A tryptophan in a strand, with a valine on one side and a leucine on the other, sets the character of this site. It offers a broad aromatic face in a neighborhood otherwise rich in glutamate. The protein is 2-amino-4-hydroxy-6-hydroxymethyldihydropteridine pyrophosphokinase from Bacteroidota, an enzyme of folate biosynthesis. The binder is an 80-residue minibinder that meets it with two helices. Every structure and every binding effect described here is computed; none has been measured.

Target sequence: MEKRTQVHLLLGSNIGDRIANLARARTLIAERVGPLTAHSALYETEPWGVREQPLFLNQAVAAMTLLPPVELLRTLKAIEEEMGRMKTERWQARLIDIDILLYGNMVCAENGLQIPHPGLTERNFALIPLMEIAGERVHPILGKTIEELYLACRDPLEVWLFEEE

Starting binder sequence: GKLTKKQQEDAEDELNKIYNKAWFARMMAKKEMREQLKATSSSKDKRKILRKYAKDVRPIRKQKMKDLKELEKAVLKLMQ

Predicted complex (target, then binder):
């Protein structure tokens, strides 16, 4: 029996049809990374410091994967590139961002790959959706649960539940 | 037109009040969520509590955006 590892990923989209982008990313992750075992609700995030930036939709997903960490990163980057970019008034934006938040209990800091994600503990837009599906999970460096990290987080950015109209 | 120094200071004070009001309301909602999480060990109930908090942030943000829009209108009127 091949050993699968549970990974937690953060999906984000702030351009185009954000809901469709998240859904397509989940489909590609299920096909290329491994079966999804959980996903959070969609959460909308207030832009930091610039009122004109589009709001992000964020969603956390959990998947069971046979891919080692470097191969996982490569696969996720390939998904981002396949989904493409869209021009805004000022610059091009990726339709989807996919970040590795956790890879089992692993700690890795090599060649542009950092696990757990270094920004996780300071960003409500990552902590809130992750807490929904993995709140009892212990951060392998800090020794605190995701719930504890969220409750201690002082990020001023607002995150709210997204509801489709 | 331009705002006088007094008018600019008044607008900045009002802007700060709007942000502080929203921040305080959000912190009170988070405090309530923290107490509810302490009272339960069920993951299912914790998900409900978290989602309720995230839903309750929506009206707080809506009021902030309304207040900001009203401030913008008032400032534009003074500049004309």
């Amino acid at each position: 029996m091949e050993k699968r590892t549970q990974v937690h990923l953060l999906l984000g989209s702030n351009i185009g049809d954000r809901i469709a982008n998240l859904a397509r990313a989940r489909t590609l992750i299920a096909e290329r990374v491994g079966p999804l075992t959980a996903h959070s609700a969609l959460y909308e995030t207030e832009p930091w410091g610039v009122r004109e930036q589009p709001l992000f939709l964020n969603q956390a997903v959990a998947a069971m994967t046979l891919l080692p960490p470097v191969e996982l990163l490569r696969t996720l980057k390939a998904i981002e590139e396949e989904m493409g970019r869209m021009k805004t008034e000022r610059w091009q934006a990726r339709l989807i961002d996919i970040d590795i938040l956790l890879y089992g209990n692993m700690v890795c800091a090599e060649n542009g790959l950092q696990i757990p994600h270094p920004g996780l503990t300071e960003r409500n837009f990552a902590l809130i959706p992750l807490m929904e599906i993995a709140g009892e999970r212990v951060h392998p460096i800090l020794g605190k649960t995701i719930e504890e990290l969220y409750l201690a987080c002082r990020d001023p950015l607002e995150v709210w539940l997204f509801e489709e109209e | 037109g331009k705002l006088t120094k007094k008018q600019q200071e008044d607008a900045e004070d009002e802007l700060n009040k709007i942000y502080n009001k929203a921040w305080f309301a959000r912190m009170m909602a988070k405090k309530e969520m923290r107490e509810q999480l302490k009272a339960t060990s069920s993951s299912k109930d914790k998900r409900k509590i978290l989602r309720k908090y995230a839903k309750d942030v929506r009206p707080i943000r809506k009021q902030k955006m309304k207040d900001l829009k009203e401030l913008e209108k008032a400032v534009l009127k003074l500049m004309q």

The tryptophan is Trp160 of the target, between Val159 and Leu161. Around it lie the acidic residues Glu46, Glu158 and Glu163, and farther off a helix carries Met131 and Glu132, with Glu147 and Tyr150 on another. In the starting design, binder helix 1 uses Arg26, Lys30, Met33, Arg34 and Leu37 along the target's Tyr150 to Glu158 stretch and nearby residues. Binder helix 2 runs from Lys46 and Arg47, near the target's Glu147 and Glu132, to Val57, Arg58, Arg61 and Lys64, near Trp160 and its acidic neighbors.

Step 1 makes the mutation R51D in the middle of binder helix 2. The modelled interaction gets far weaker, and the parent stays as it is. Arg51 lies against the target's Glu132 and forms a salt bridge with it. With Asp51 the model no longer settles on a reliable placement, so no new contacts can be read. The likely reason is charge: an acid now faces an acid.

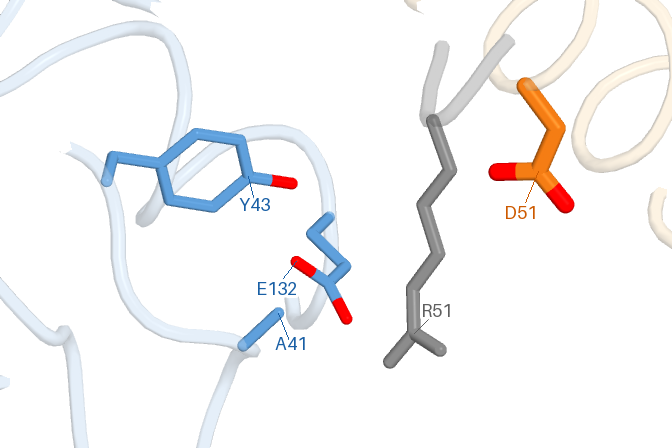
Close-up of R51D, with the target's Ala41, Tyr43 and Glu132 in blue, the old side chain in gray and the new one in orange. Throughout, dashed lines are the polar contacts of just the one model drawn; the text goes by what most predictions agree on, which may be fewer bonds.

Step 2 combines R26I+R47K, one mutation on each binder helix. The pair is predicted to be strongly deleterious, and neither is kept. In the parent, Arg26 hydrogen-bonds to the backbone of the target's Pro156 and lies against Glu158, while Arg47 rests on Glu132. The variant's pose is too uncertain to show what replaces these contacts. Ile26 puts a purely greasy side chain in a polar spot, which may be part of the cost, but the two mutations can't be separated here.

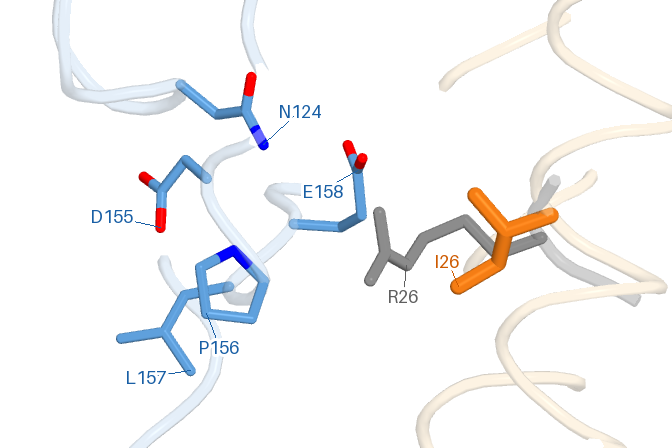
Close-up of R26I, with the target's Asn124, Asp155, Pro156, Leu157 and Glu158.

Step 3 is K30R, on binder helix 1. Computed binding goes down sharply, so Lys30 remains. That lysine hydrogen-bonds to the backbone of the target's Tyr150 and Cys153 and lies against Tyr150 and Leu151. Arginine keeps the positive charge and can also hydrogen-bond, yet the model finds no dependable pose for it. The parent's contacts don't explain so large a drop.

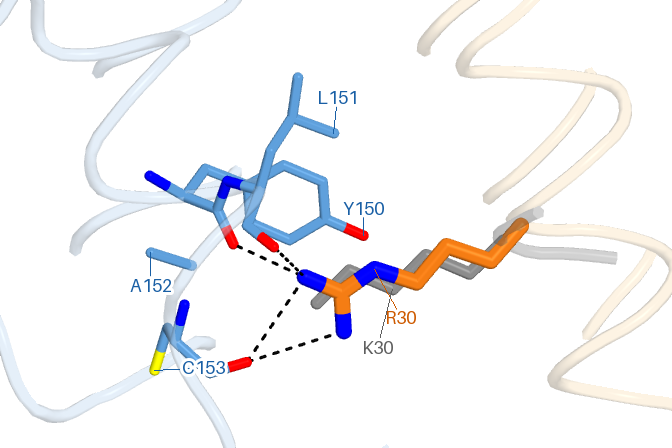
Close-up of K30R, with the target's Tyr150, Leu151, Ala152 and Cys153.

Step 4 brings R58L+K64N, both toward the end of binder helix 2. The pair is expected to hurt badly, and the parent is unchanged. Arg58 covers part of the target's Trp160 and pairs with Glu163; Lys64 forms a salt bridge with Glu158. The new arrangement can't be placed with confidence. Two positive charges vanish from an acidic patch, a plausible cause, though how the loss divides between them is unknown.

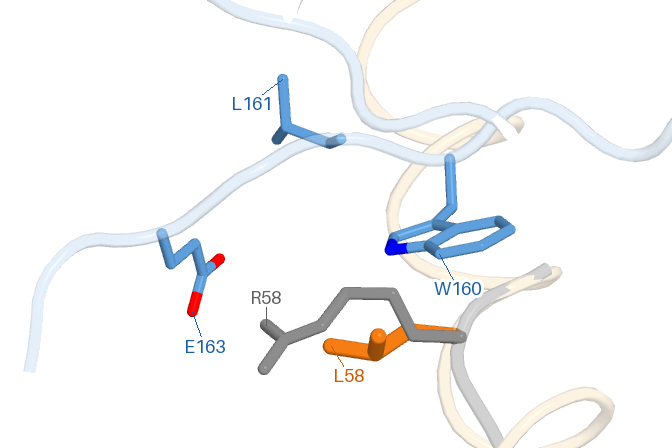
Close-up of R58L, laid onto the earlier design's pose, with the target's Trp160, Leu161 and Glu163.

Step 5 joins K30H+K64F, one mutation on each helix. Again the modelled interaction gets far weaker, and both lysines stay. Lys30 holds the backbone of the target's Tyr150 and Cys153, and Lys64 pairs with Glu158. No trustworthy pose emerges for the variant. Phenylalanine can't supply the charge that lysine offers Glu158, which probably matters, but His30 may contribute as well.

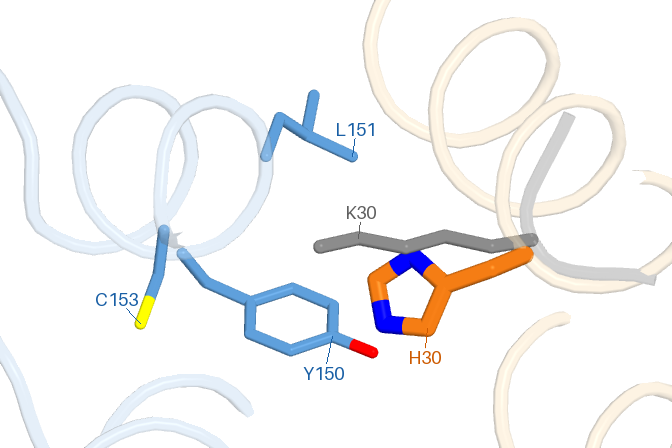
Close-up of K30H, laid onto the earlier design's pose, with the target's Tyr150, Leu151 and Cys153.

Step 6 tries L50Y+R61H, both on binder helix 2. Computed binding goes up, and the design carrying both becomes the new parent. Leu50 had sat against the target's Ile128, Met131 and Glu132. Tyr50 gives up Ile128 but reaches Glu147, with a hydrogen bond as well as packing. His61 keeps Arg61's contact with Trp160 and adds hydrogen bonds to Glu46 and Glu158. Elsewhere, Tyr53 now hydrogen-bonds to Tyr150. The likely gain is polar reach toward acidic residues without losing the greasy contacts, though the two mutations share the credit.

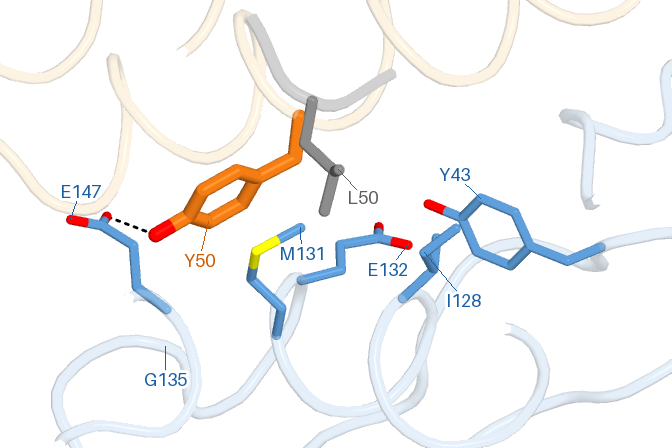
Close-up of L50Y, with the target's Tyr43, Ile128, Met131, Glu132, Gly135 and Glu147.

Step 7 is K55R, on binder helix 2. It is predicted to be neutral, and the parent keeps its lysine. Lys55 forms a salt bridge with the target's Glu163; Arg55 forms the same one and also touches Leu161. Since the positive charge is present either way, a flat result is unsurprising, and the extra contact earns nothing visible.

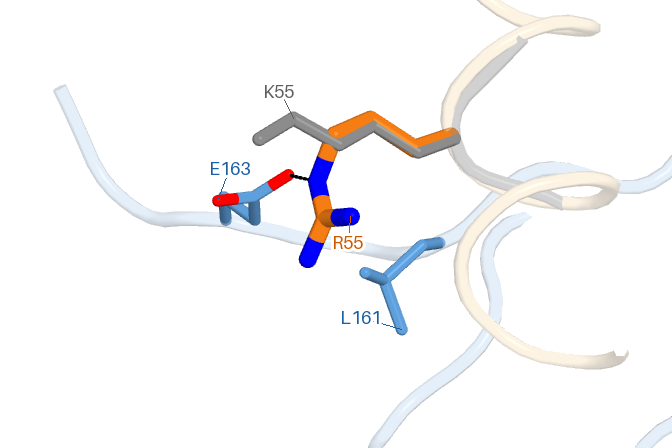
Close-up of K55R, with the target's Leu161 and Glu163.

Step 8 pairs A54G+V57L, neighbors on binder helix 2 beside the target's tryptophan strand. The pair is predicted to be beneficial and is carried forward. Ala54 had touched Tyr43, Trp160 and Leu161; Gly54 loses those side-chain contacts but keeps the backbone-to-backbone hydrogen bond with Leu161. Leu57, like Val57 before it, lies on Trp160. Met33 gains Met131, while Trp23 loses Arg154 and Arg26 loses its hydrogen bond to the backbone of Pro156. The listed contacts don't account for the improvement. A larger greasy side chain on Trp160 may help, but the pair was only tested together.

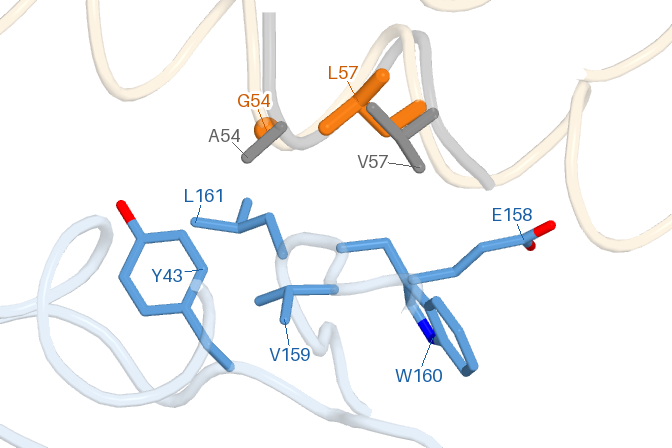
Close-up of A54G and V57L, with the target's Tyr43, Glu158, Val159, Trp160 and Leu161.

Step 9 is E12K, on binder helix 1. Computed binding hardly moves, and Glu12 stays. Neither the old side chain nor the new one makes a lasting contact with the target. Even a full reversal of charge seems to count for little this far from the interface.

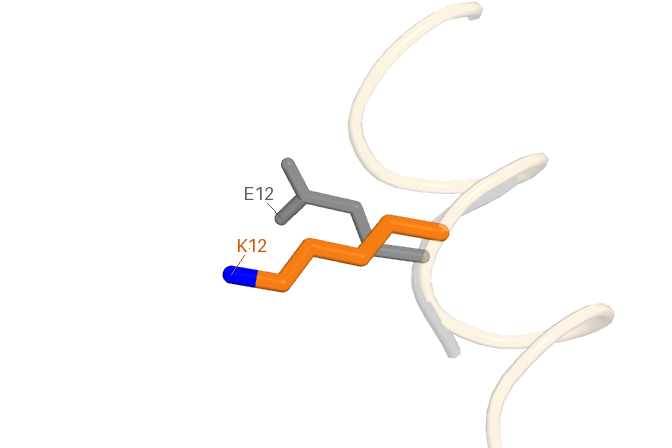
Close-up of E12K, where no target residue is close enough to be drawn.

Step 10 combines L57I+K64N on binder helix 2. The modelled interaction gets much weaker, so the parent holds. Leu57 covers the target's Trp160, and Lys64 now bridges to both Glu46 and Glu158. The variant has no reliable pose. Isoleucine is a close match for leucine in size and greasiness, whereas asparagine carries no charge to offer the two glutamates. That makes K64N the likelier culprit, though this pair alone can't prove it.

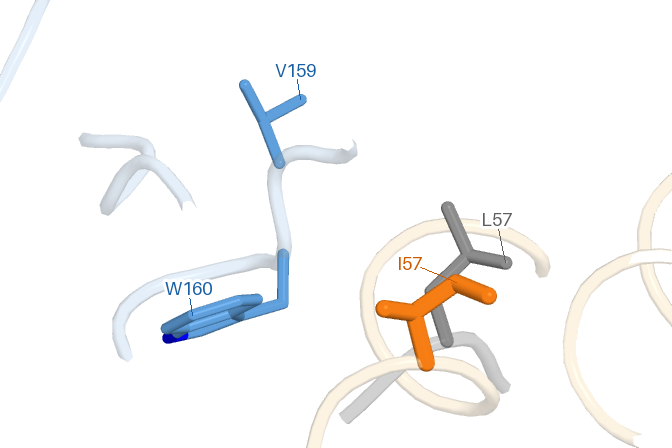
Close-up of L57I, with the target's Val159 and Trp160.

Step 11 is R47K+H61R, at two places on binder helix 2. It is expected to hurt, plainly though less drastically than the worst variants, and the parent is retained. Arg47 hydrogen-bonds to the backbone of the target's His39 and pairs with Glu132; Lys47 only rests against Glu132. Arg61 trades the histidine's hydrogen bond to Glu158 for a salt bridge with Glu46, and stays on Trp160. The contacts lost at position 47 may explain the drop, but a share from position 61 can't be excluded.

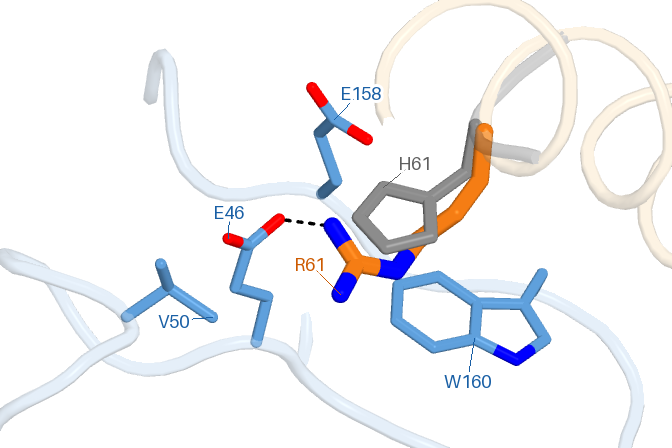
Close-up of H61R, with the target's Glu46, Val50, Glu158 and Trp160.

Step 12 is the single mutation Y53H, on binder helix 2. Computed binding goes up, and His53 enters the parent. The tyrosine's hydrogen bond to the target's Tyr150 and its packing there are both preserved by histidine, a smaller aromatic ring. Around it, Trp23 regains Arg154, Arg26 regains the backbone of Pro156, and Met33 reaches Leu151, while Lys30 loses its hydrogen bond to the backbone of Leu151 and Lys46 its salt bridge with Glu147. The smaller ring may let helix 1 sit better, but that is only an inference from these shifts.

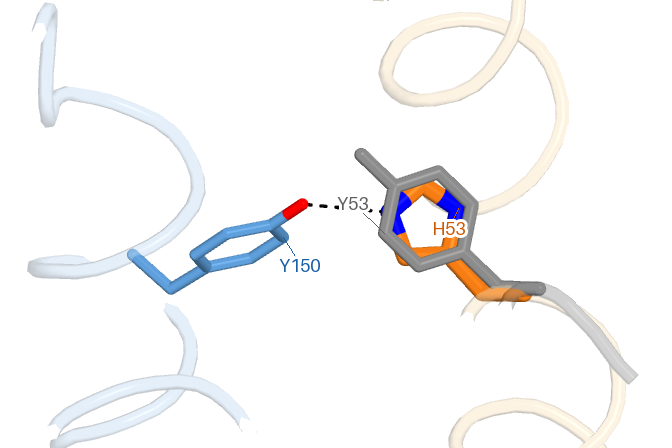
Close-up of Y53H, with the target's Tyr150.

Step 13 puts R34N on binder helix 1 together with L57I on helix 2. The pair is predicted to be neutral, and the parent is not replaced. Asn34 still touches the target's Leu151, as Arg34 does. Ile57 stays on Trp160 and adds Val159. One greasy side chain has replaced another of the same size, which fits the flat result. It also strengthens the suspicion that K64N did the damage in step 10, although the parent has changed since then.

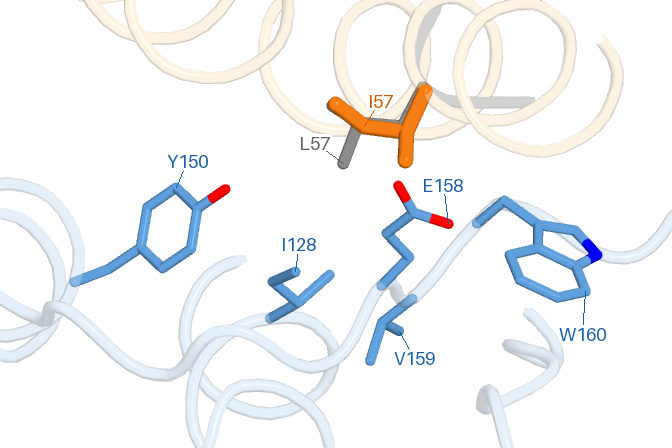
Close-up of L57I, with the target's Ile128, Tyr150, Glu158, Val159 and Trp160.

Step 14 is R26M+K30M, both on binder helix 1. The modelled interaction gets far weaker, and both basic residues remain. Arg26 hydrogen-bonds to the backbone of the target's Pro156 and pairs with Glu158; Lys30 does the same kind of backbone work at Tyr150 and Cys153. The variant yields no dependable pose. Methionine brings neither charge nor a comparable ability to hydrogen-bond, so the loss of two polar anchors at once is a reasonable explanation.

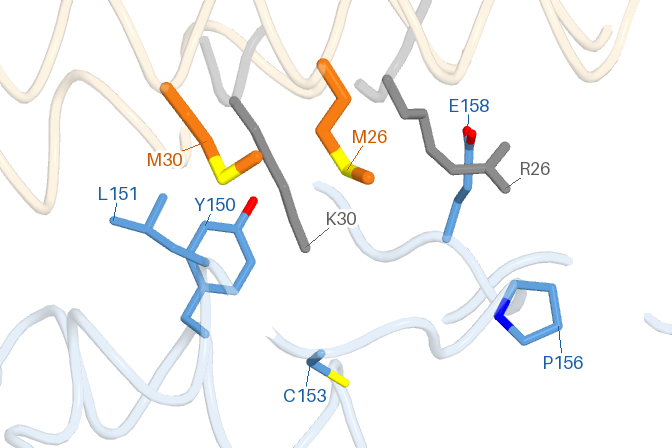
Close-up of K30M and R26M, with the target's Tyr150, Leu151, Cys153, Pro156 and Glu158.

Step 15 makes M33L+R51M, one mutation per helix. Computed binding stays about level, and the parent is kept. Leu33 holds on to the target's Tyr150 and Leu151 but drops Met131. Met51 still lies against Glu132 without the salt bridge, while Lys46 and Arg58 pick up salt bridges with Glu147 and Glu163. Those may offset the lost charge. Compared with step 1, it seems that an acid at position 51 is the problem, more than the absence of arginine.

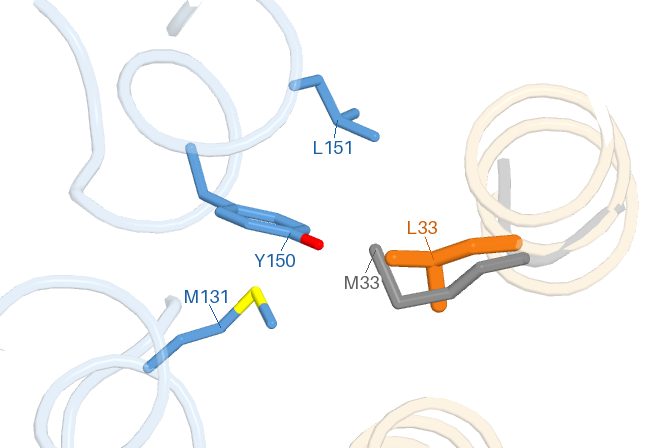
Close-up of M33L, with the target's Met131, Tyr150 and Leu151.

Step 16 is K30R+R51L, again one on each helix. The pair is predicted to be neutral, and the parent stands. Arg30 hydrogen-bonds to the backbone of the target's Tyr150, Leu151 and Cys153, one more than Lys30 manages, and Leu51 keeps touching Glu132 without a salt bridge. K30R was strongly unfavorable in step 3, so its effect appears to depend on the surrounding design; the contacts don't say why.

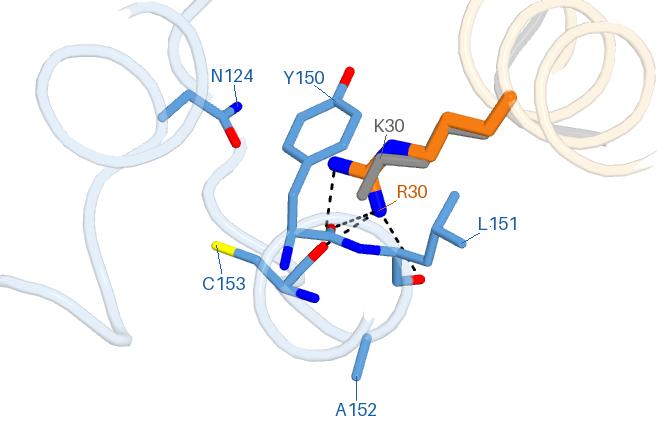
Close-up of K30R, with the target's Asn124, Tyr150, Leu151, Ala152 and Cys153.

Step 17 is R26H, on binder helix 1. It makes little difference to computed binding, and Arg26 stays. Histidine gives up the hydrogen bond to the backbone of the target's Pro156 and the salt bridge with Glu158, and takes a hydrogen bond to Tyr150 instead. One polar contact may stand in for the others, which would also fit the poor showing of the pairs with isoleucine or methionine here.

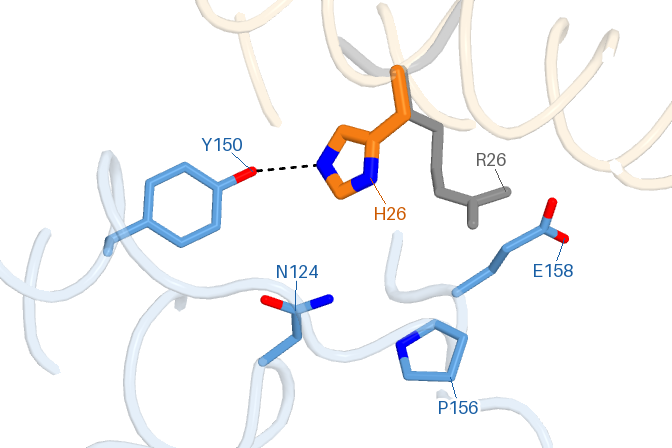
Close-up of R26H, with the target's Asn124, Tyr150, Pro156 and Glu158.

Step 18 is M33Y+K55Y, one mutation on each helix. The pair is predicted to be strongly deleterious, and the parent is unchanged. Tyr33 touches the target's Met131, Tyr150 and Leu151, just as Met33 does, and Tyr55 touches Leu161 and Glu163, just as Lys55 does. Lys46 and Arg58 even gain salt bridges, while His61 loses its packing on Glu158. These contacts don't explain so large a drop, and the two mutations can't be told apart.

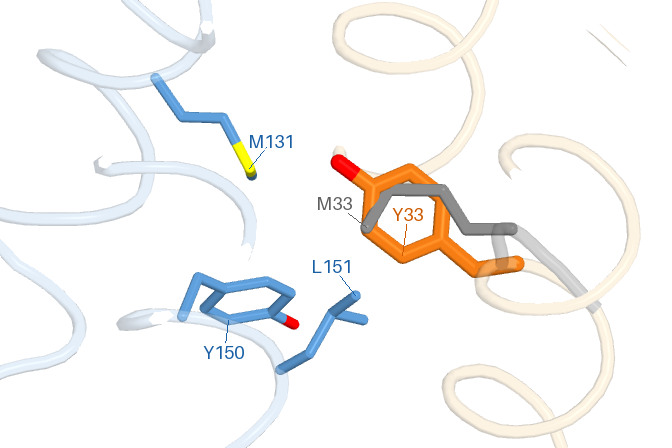
Close-up of M33Y, with the target's Met131, Tyr150 and Leu151.

The best design is therefore the parent from step 12, which carries L50Y, Y53H, A54G, V57L and R61H. Its computed binding is far better than that of the starting design.

Final binder sequence: GKLTKKQQEDAEDELNKIYNKAWFARMMAKKEMREQLKATSSSKDKRKIYRKHGKDLRPIHKQKMKDLKELEKAVLKLMQ

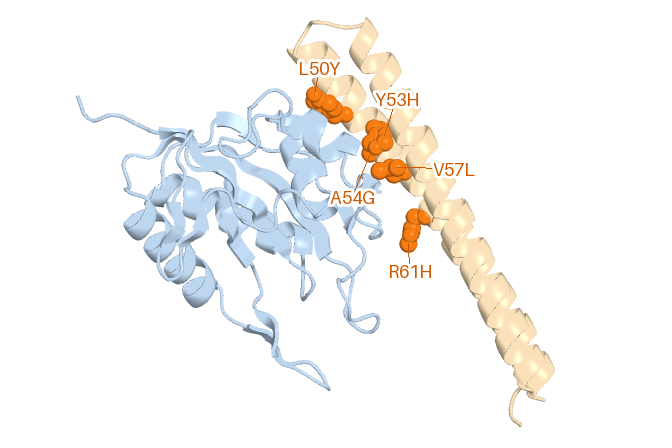
The whole final complex, with the target in pale blue, the binder in pale orange, and the side chains that differ from the start as orange spheres.

What the predictions favor on this target is a binder that covers the greasy and aromatic surface while meeting its glutamates with positive or hydrogen-bonding side chains. Near Trp160, position 57 wants a branched aliphatic residue: leucine is in the best design, and isoleucine looks tolerable. Glycine at 54 keeps the backbone link to Leu161, but its benefit was only seen alongside V57L. Histidine at 61 suits the spot between Trp160 and Glu158, with its credit shared with L50Y. Lysine at 64 looks important beside Glu46 and Glu158, since all three pairs that removed it fared very badly, though none tested it alone. At 55, lysine and arginine are equivalent opposite Glu163.

Toward Glu132 and Glu147, tyrosine at 50 combines packing with a hydrogen bond, and arginine at 47 is the safer choice over lysine, which appeared only in losing pairs. Position 51 accepts arginine and, within neutral pairs, methionine or leucine; aspartate is the one to avoid. Against Tyr150, histidine at 53 is the clearest single gain. Along the backbone from Tyr150 to Pro156, position 30 is best left as lysine, because arginine gave conflicting results, and position 26 should stay polar, as arginine or histidine. Methionine at 33 serves well, and leucine seems acceptable. The broad warnings are to avoid placing acids against the target's glutamates, and to avoid stripping basic residues from the ends of the interface. A new contact alone is no guarantee of a better prediction.